# Side-chain replacements in a minibinder against an archaeal DUF835 protein

The target was a DUF835 domain-containing protein from Archaea.

Target sequence: MMQVILRQGNLYMLQGRDPSKLFNLCNNTKNQGGKILCITRIHPNQLKEEYGIPQDQTIWISQTVGSRNINPQNMGILTETVVRFLSTNVKSIVFLEGLEYLMAQNDFTKILKFINHVYEAVAINKSIMVFSMDPRAFSAREIAFLEKCAVAIDENDEVIIRMSD

Starting minibinder: PTPLERELEEVKKEVEEVEKDPKLEAIERLDEKLDKIRERFLKGGDIEMADKVLPVKNALIRAREIVDYRMYEEGIERRRGRRR

Computed backbone of the complex, before any changes:
């Protein structure tokens, strides 16, 4: 177990099967006054009940139509949503749960294109994005491609987010 | 086909059955079997066969979504006291 400090301008890959660490990190950030966006296939009602994450700061990845819903097969809208949030909210943090779910609904080429776009967006806007993924759902080659853009974090690491002035 | 390749084919057939009637316990059991099969291919240096396990795991990930949504709908109906 290691202490890892997440810093502005970087994209992070939280490797693990249990999404609770991502959601706890999201809630802690929100409680400290951070502007957050949490993107997940877990329904926003459940996130609010279990983790205290407000529904107006959540995007539900679902085939159900809704103003804060994004179809998992529409990676273009997801990309635009994340990039717009980062560019309009200084010192913001985006949390995305379950990259393997998006992978199962798309192909890796589309996933990598999304990752490259958000990698550039966090660098330009001096923001942070953390996405979770189950490494057992990806090939070694796919993980190697993701590691060119995202710094890997183990789910057992102690994570601290540091936003500077 | 090798015995390990036969194991993968048997699990693939089980995954196809789970896709028709997804149940969390079956999904979790089969996912663990696939992880072990993939690990054995990797230890044997058969990276191509190890990679062929991943589409089968993707099918289980999609099946898990069906179970998760079903459980969500049951929670909503119980909370509201309505049945549909």
């Amino acid at each position: 177990m290691m202490q890892v400090i997440l810093r502005q301008g970087n994209l992070y890959m939280l490797q693990g099967r249990d999404p609770s660490k991502l959601f706890n990190l999201c809630n802690n950030t929100k409680n400290q006054g951070g502007k957050i966006l949490c993107i997940t296939r877990i329904h926003p009602n459940q996130l609010k009940e279990e983790y205290g994450i407000p529904q107006d700061q959540t995007i539900w990845i679902s085939q159900t139509v809704g103003s804060r819903n994004i179809n998992p097969q529409n990676m273009g809208i997801l990309t635009e949503t994340v990039v717009r949030f980062l560019s309009t909210n200084v010192k913001s943090i985006v949390f995305l749960e379950g990259l393997e779910y998006l992978m199962a609904q798309n192909d890796f080429t589309k996933i990598l294109k999304f990752i490259n776009h958000v990698y550039e967006a966090v660098a330009i806007n001096k923001s942070i994005m953390v996405f979770s993924m189950d490494p057992r759902a990806f090939s070694a080659r796919e993980i190697a491609f993701l590691e060119k853009c995202a710094v890997a974090i183990d789910e057992n690491d102690e994570v601290i987010i540091r936003m500077s002035d | 086909p090798t015995p390990l390749e036969r194991e993968l084919e048997e699990v693939k057939k089980e995954v196809e059955e789970v896709e028709k009637d997804p149940k969390l316990e079956a999904i979790e059991r089969l996912d663990e079997k696939l992880d072990k099969i993939r690990e054995r291919f990797l230890k044997g240096g058969d990276i191509e066969m190890a990679d062929k396990v991943l589409p089968v795991k993707n099918a289980l990930i999609r099946a898990r979504e069906i179970v998760d949504y079903r459980m969500y709908e049951e929670g909503i109906e119980r909370r509201r006291g309505r049945r549909r």

Every structure and binding outcome here came from prediction, and nothing was measured.

## Helix 3 and its partners

Round 1 made two replacements in the binder's helix 3: N to R at position 58 and Y to E at position 69. N58 had rested against target A104, and Y69 against target W60. The pair was predicted to bind better and became the baseline, the design to beat. R58 lay along target M103 and A104, hydrogen-bonded to the A137 backbone and formed a salt bridge with E142. E69 hydrogen-bonded to target S62, while binder R79 lost its salt bridge to target E49. The new polar links probably helped, though neither replacement could be credited alone.

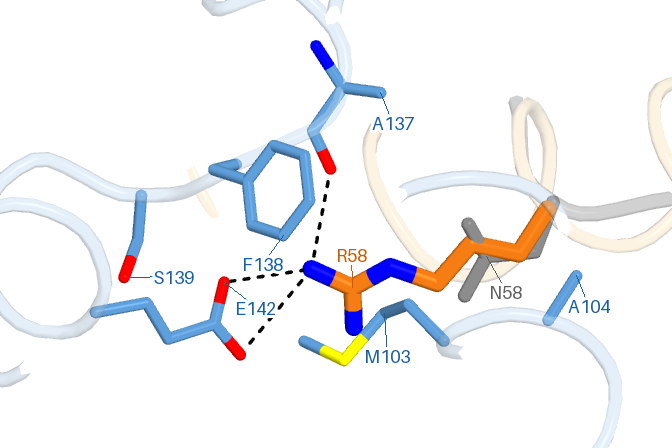
N to R at position 58, with the old side chain in gray, the new one in orange, and target residues including M103, A104, A137 and E142 in blue. Here and below, any dashes link polar atoms that lie close in one sampled model; the text goes by what most predictions agree on, which may be fewer bonds.

Round 2 changed Y to K at position 72, where the tyrosine had packed against target H43 and W60 and hydrogen-bonded to H43. Computed binding went down. The lysine only grazed those residues and target R41, and binder E69 lost its hydrogen bond. A positive charge probably sat poorly so near R41.

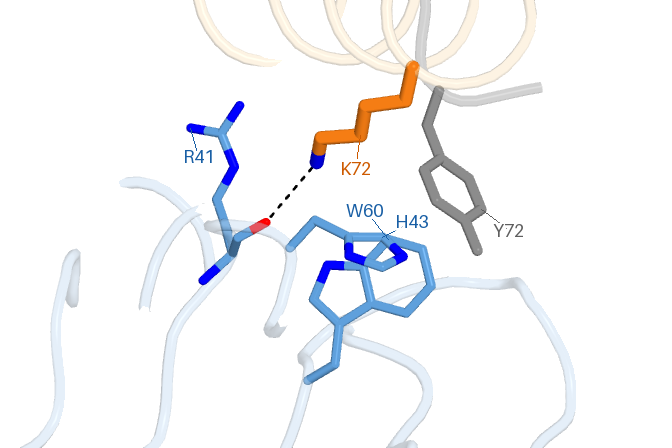
Y to K at position 72, with target R41, H43 and W60.

In round 3, E became M at position 65, whose glutamate had leaned on target Y101. This was computed to be favorable and was carried forward. M65 touched target R41, P72, Y101 and Q105, suggesting that a long, flexible, nonpolar chain filled this space better than an acid.

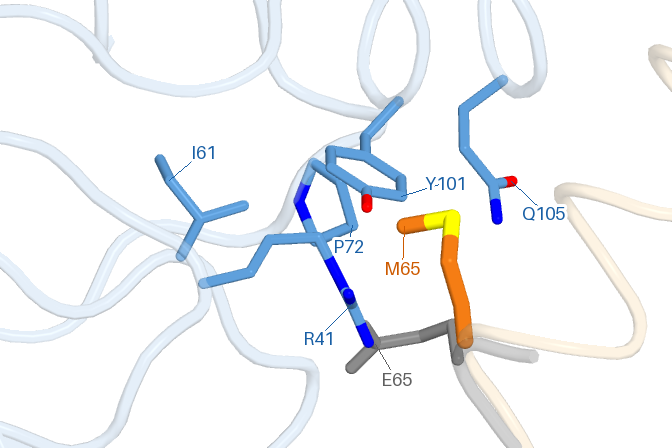
E to M at position 65, among target R41, I61, P72, Y101 and Q105.

Round 4 tried R to L at position 64, which had only brushed target R41. Predicted binding was essentially unchanged, so the baseline stood. The leucine made just glancing contact with target R41 and Y101, and binder K57 settled against target A137. Position 64 seemed too peripheral to matter much.

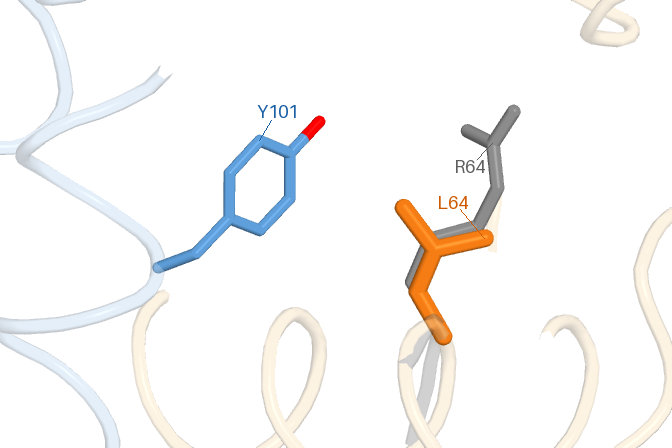
R to L at position 64, near target Y101.

Round 5 combined M to E at position 65 with D to Y at position 68. M65 had filled the space beside target Y101, and D68 had packed and formed a salt bridge with target R41. The variant was predicted to bind worse. E65 paired with R41 but reached neither P72 nor Q105, and Y68 found no stable partner. Moving the salt bridge apparently did not make up for the lost packing.

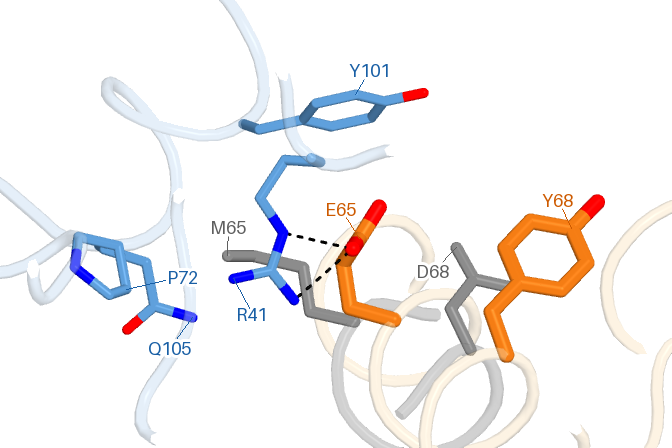
M to E at position 65 and D to Y at position 68, with target R41, P72, Y101 and Q105.

Round 6 paired I to H at position 61 with Y to S at position 72. I61 had sat against target E100, Y101 and A104, and Y72 against H43 and W60. Computed binding held about level, and neither replacement was kept. H61 lost A104, while S72 kept the packing but not the hydrogen bond. New contacts from binder K57, R64 and I76 may have offset those losses.

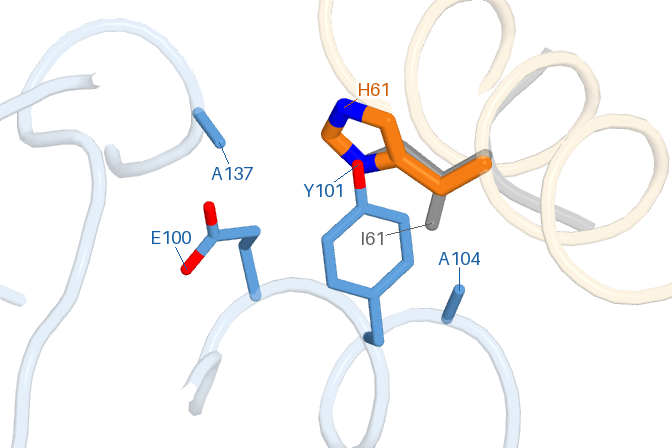
I to H at position 61, with target E100, Y101, A104 and A137.

Round 7 introduced R to W at position 62 and M to D at position 65. R62 had packed on target A104 and hydrogen-bonded to its backbone, and M65 had lain against Y101 and its neighbors. The combination was computed to be strongly unfavorable, and the binder could not be placed reliably. A bulky ring might have disrupted the backbone bond, or a short acid might have underfilled the methionine's site.

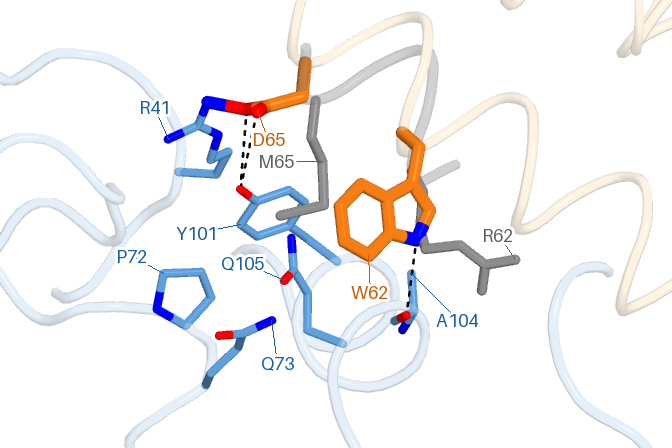
R to W at position 62 and M to D at position 65, with target R41, P72, Y101, A104 and Q105.

## Helices 2 and 3 across the target's surface

Round 8 changed D to R at position 35, in helix 2, and D to Q at position 51, in helix 3. D35 had formed salt bridges with target R17 and R136, whereas D51 had scarcely reached S139. Computed binding fell steeply. R35 brought its positive charge close to R136, and Q51 had no lasting contact. Charge repulsion was the likeliest cause, despite new salt bridges from binder D31 and K57, though Q51 may have contributed.

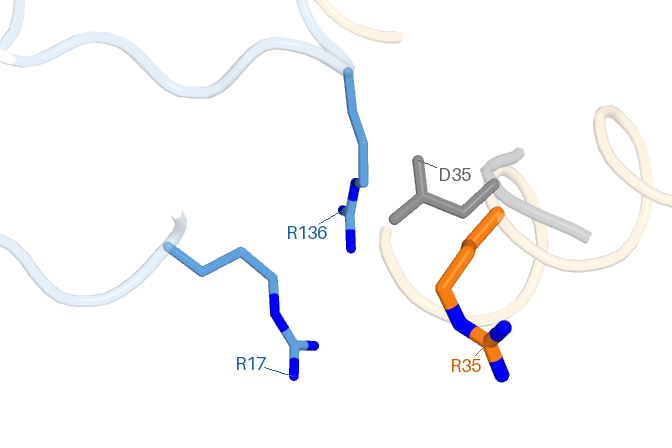
D to R at position 35, facing target R17 and R136.

Round 9 tested R to L at position 58 with Y to I at position 72. R58 had packed on target M103 and A104 and paired with E142, while Y72 had engaged H43 and W60. This design was predicted to bind far worse, with no trustworthy placement on the target. Both new side chains lacked polar groups, but this round alone could not show which loss mattered.

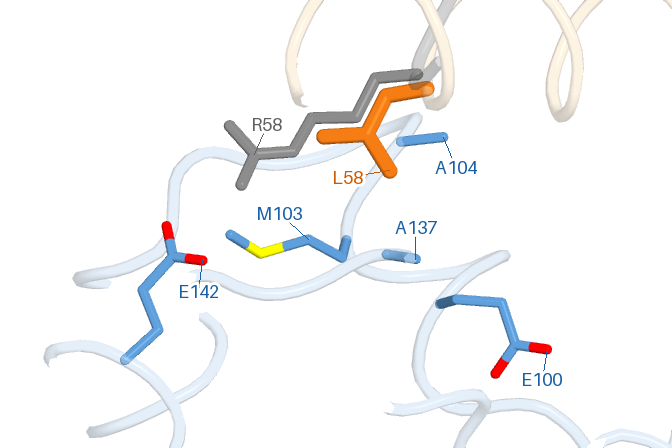
R to L at position 58, overlaid on the earlier design's pose, with target M103, A104, A137 and E142.

Round 10 lengthened an acid, D to E at position 68, the partner of target R41. The prediction hardly moved, and D68 stayed. E68 kept the salt bridge without the packing, suggesting that charge mattered more than length here.

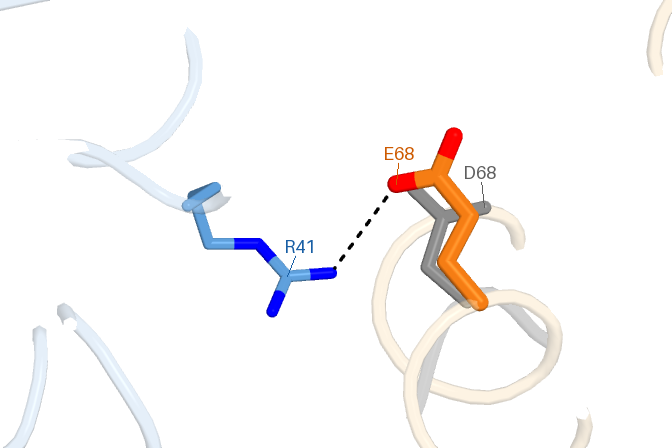
D to E at position 68, beside target R41.

Round 11 made a single replacement, D to T at position 51, which had lightly touched target S139. It was computed to be unfavorable. T51 held no steady contact, the binder shifted on the target, and binder D68 stopped packing against R41. The slight original contact did not explain this sensitivity.

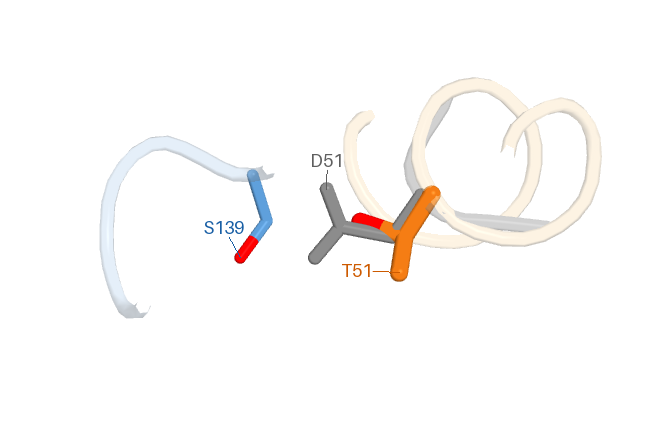
D to T at position 51, near target S139.

Round 12 brought in R to E at position 58, the partner of target E142, and Y to D at position 72, which had lain against H43 and W60. Predicted binding dropped sharply, and no dependable pose emerged. E58 would have faced the like charge of E142, a plausible cause, although D72 could not be excluded.

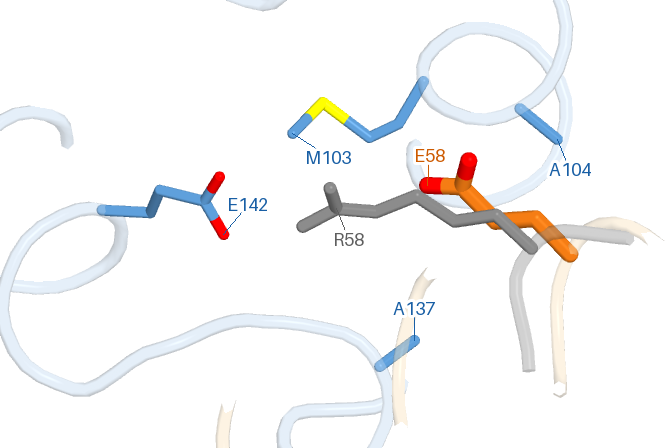
R to E at position 58, overlaid on the earlier design's pose, with target M103, A104, A137 and E142.

Round 13 took Y to I at position 72 by itself, removing the ring that had met target H43 and W60. The variant was predicted to bind about as well as the baseline, which was retained. I72 packed only on H43, so the ring and its hydrogen bond appeared dispensable. That pointed to L58 as the main problem in round 9.

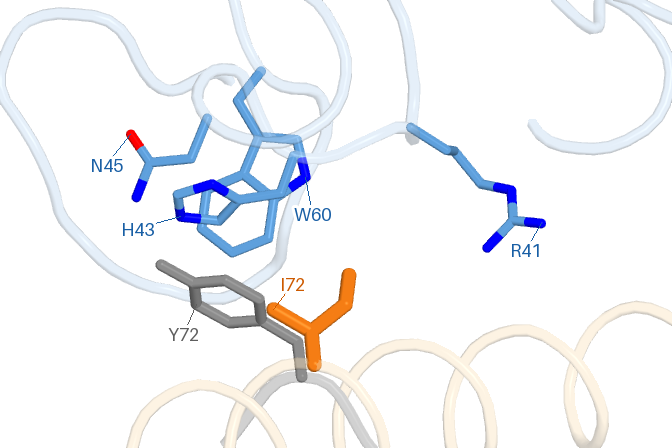
Y to I at position 72, with target R41, H43, N45 and W60.

## The helices and the C-terminal loop

Round 14 changed K to I at position 33, in helix 2, and R to Y at position 80, in the binder's C-terminal loop. Neither original residue had steadily touched the target. Computed binding declined. The new residues made no stable contact either, and although binder R64 came near the like-charged target R41, the contacts offered no clear explanation.

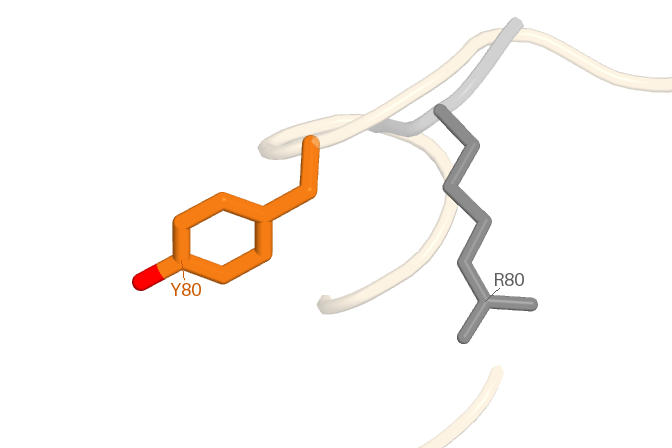
R to Y at position 80, with no target residue close enough to draw.

Round 15 joined R to L at position 58 with M to I at position 65. R58 had reached target M103, A104 and E142, and M65 had touched R41, P72, Y101 and Q105. The result was computed to be highly unfavorable. L58 kept the packing but lost the salt bridge, and the shorter, branched I65 touched only Y101. Both losses probably counted, and the first echoed round 9.

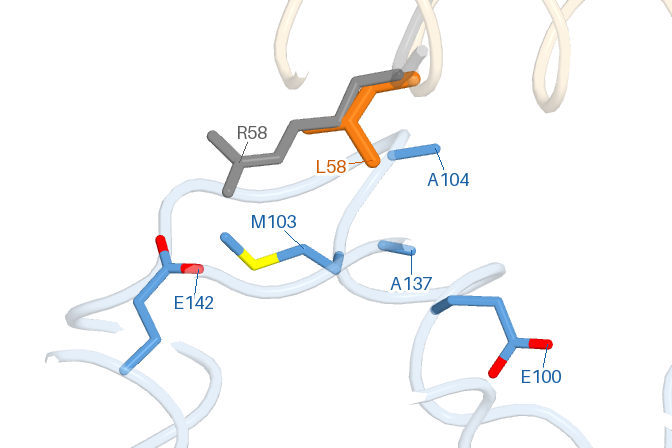
R to L at position 58, with target E100, M103, A104, A137 and E142.

Round 16 made two loop replacements, E to P at position 77 and R to L at position 80, neither of which had held a steady target contact. Computed binding rose, and this design became the baseline. P77 packed on target Q46, and L80 on target I42 and Y51. Binder Y72 now touched I42 and hydrogen-bonded to Q46 and the H43 backbone, in place of its earlier H43 bond. Proline may have stiffened the loop while leucine anchored it on a nonpolar patch, but their effects were not separated.

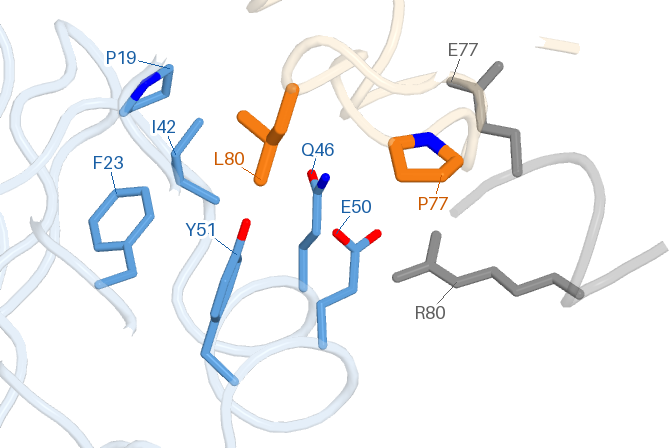
E to P at position 77 and R to L at position 80, with the old binder overlaid on the new pose near target I42, Q46, E50 and Y51.

Round 17 tried I to K at position 61, which had packed against target E100, Y101 and A104. The variant was predicted to bind worse and was dropped. K61 lost A104 and formed no salt bridge with E100. Binder R58 also left target M103, and binder R78 lost a hydrogen bond to Y101. Since H61 had lost A104 without a net penalty in round 6, lysine's charge may have been the greater liability.

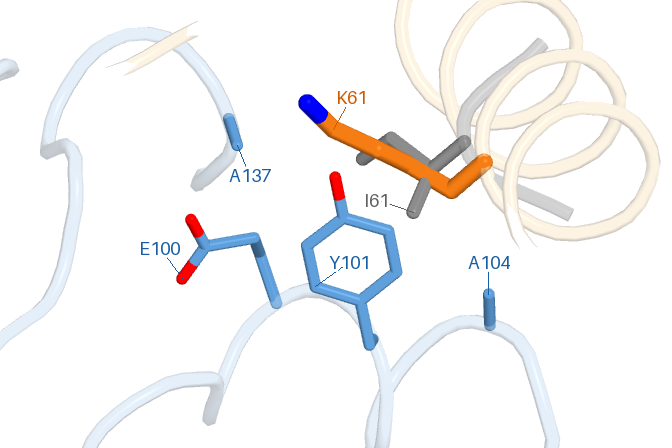
I to K at position 61, with target E100, Y101, A104 and A137.

## The assembled interface

The best design came from round 16 and carried R58, M65, E69, P77 and L80. It was predicted to bind far better than the starting design, with a confidently modelled interface.

Final minibinder: PTPLERELEEVKKEVEEVEKDPKLEAIERLDEKLDKIRERFLKGGDIEMADKVLPVKRALIRARMIVDERMYEEGIPRRLGRRR

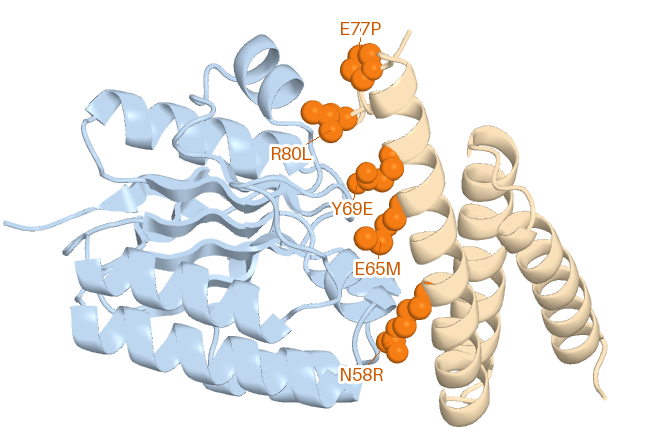
The final complex, with the target in pale blue, the binder in pale orange and side chains that differ from the start as orange spheres.

The predictions favored a binder with a nonpolar center and matched charges around it. In helix 3, that meant methionine at position 65 and an uncharged residue such as isoleucine at 61, both against target Y101, with L54 covering target A137 to S139. Arginine at 58 reached target E142, R62 bonded to the A104 backbone, and E69 bonded to target S62 and T64. Acids at binder positions 31 and 35 met target R17, and either acid at 68 met R41. In the loop, P77 and L80 together extended the interface onto target I42, Q46 and Y51, while R78 paired with target E97.

Binder positions 64 and 72 tolerated some uncharged substitutes. The predictions argued against lysine at 61 or 72, threonine at 51, and acids at 65. They also disfavored every variant that reversed the charge at 35, or that gave up R58, R62 or M65, although those losses always came paired with another replacement.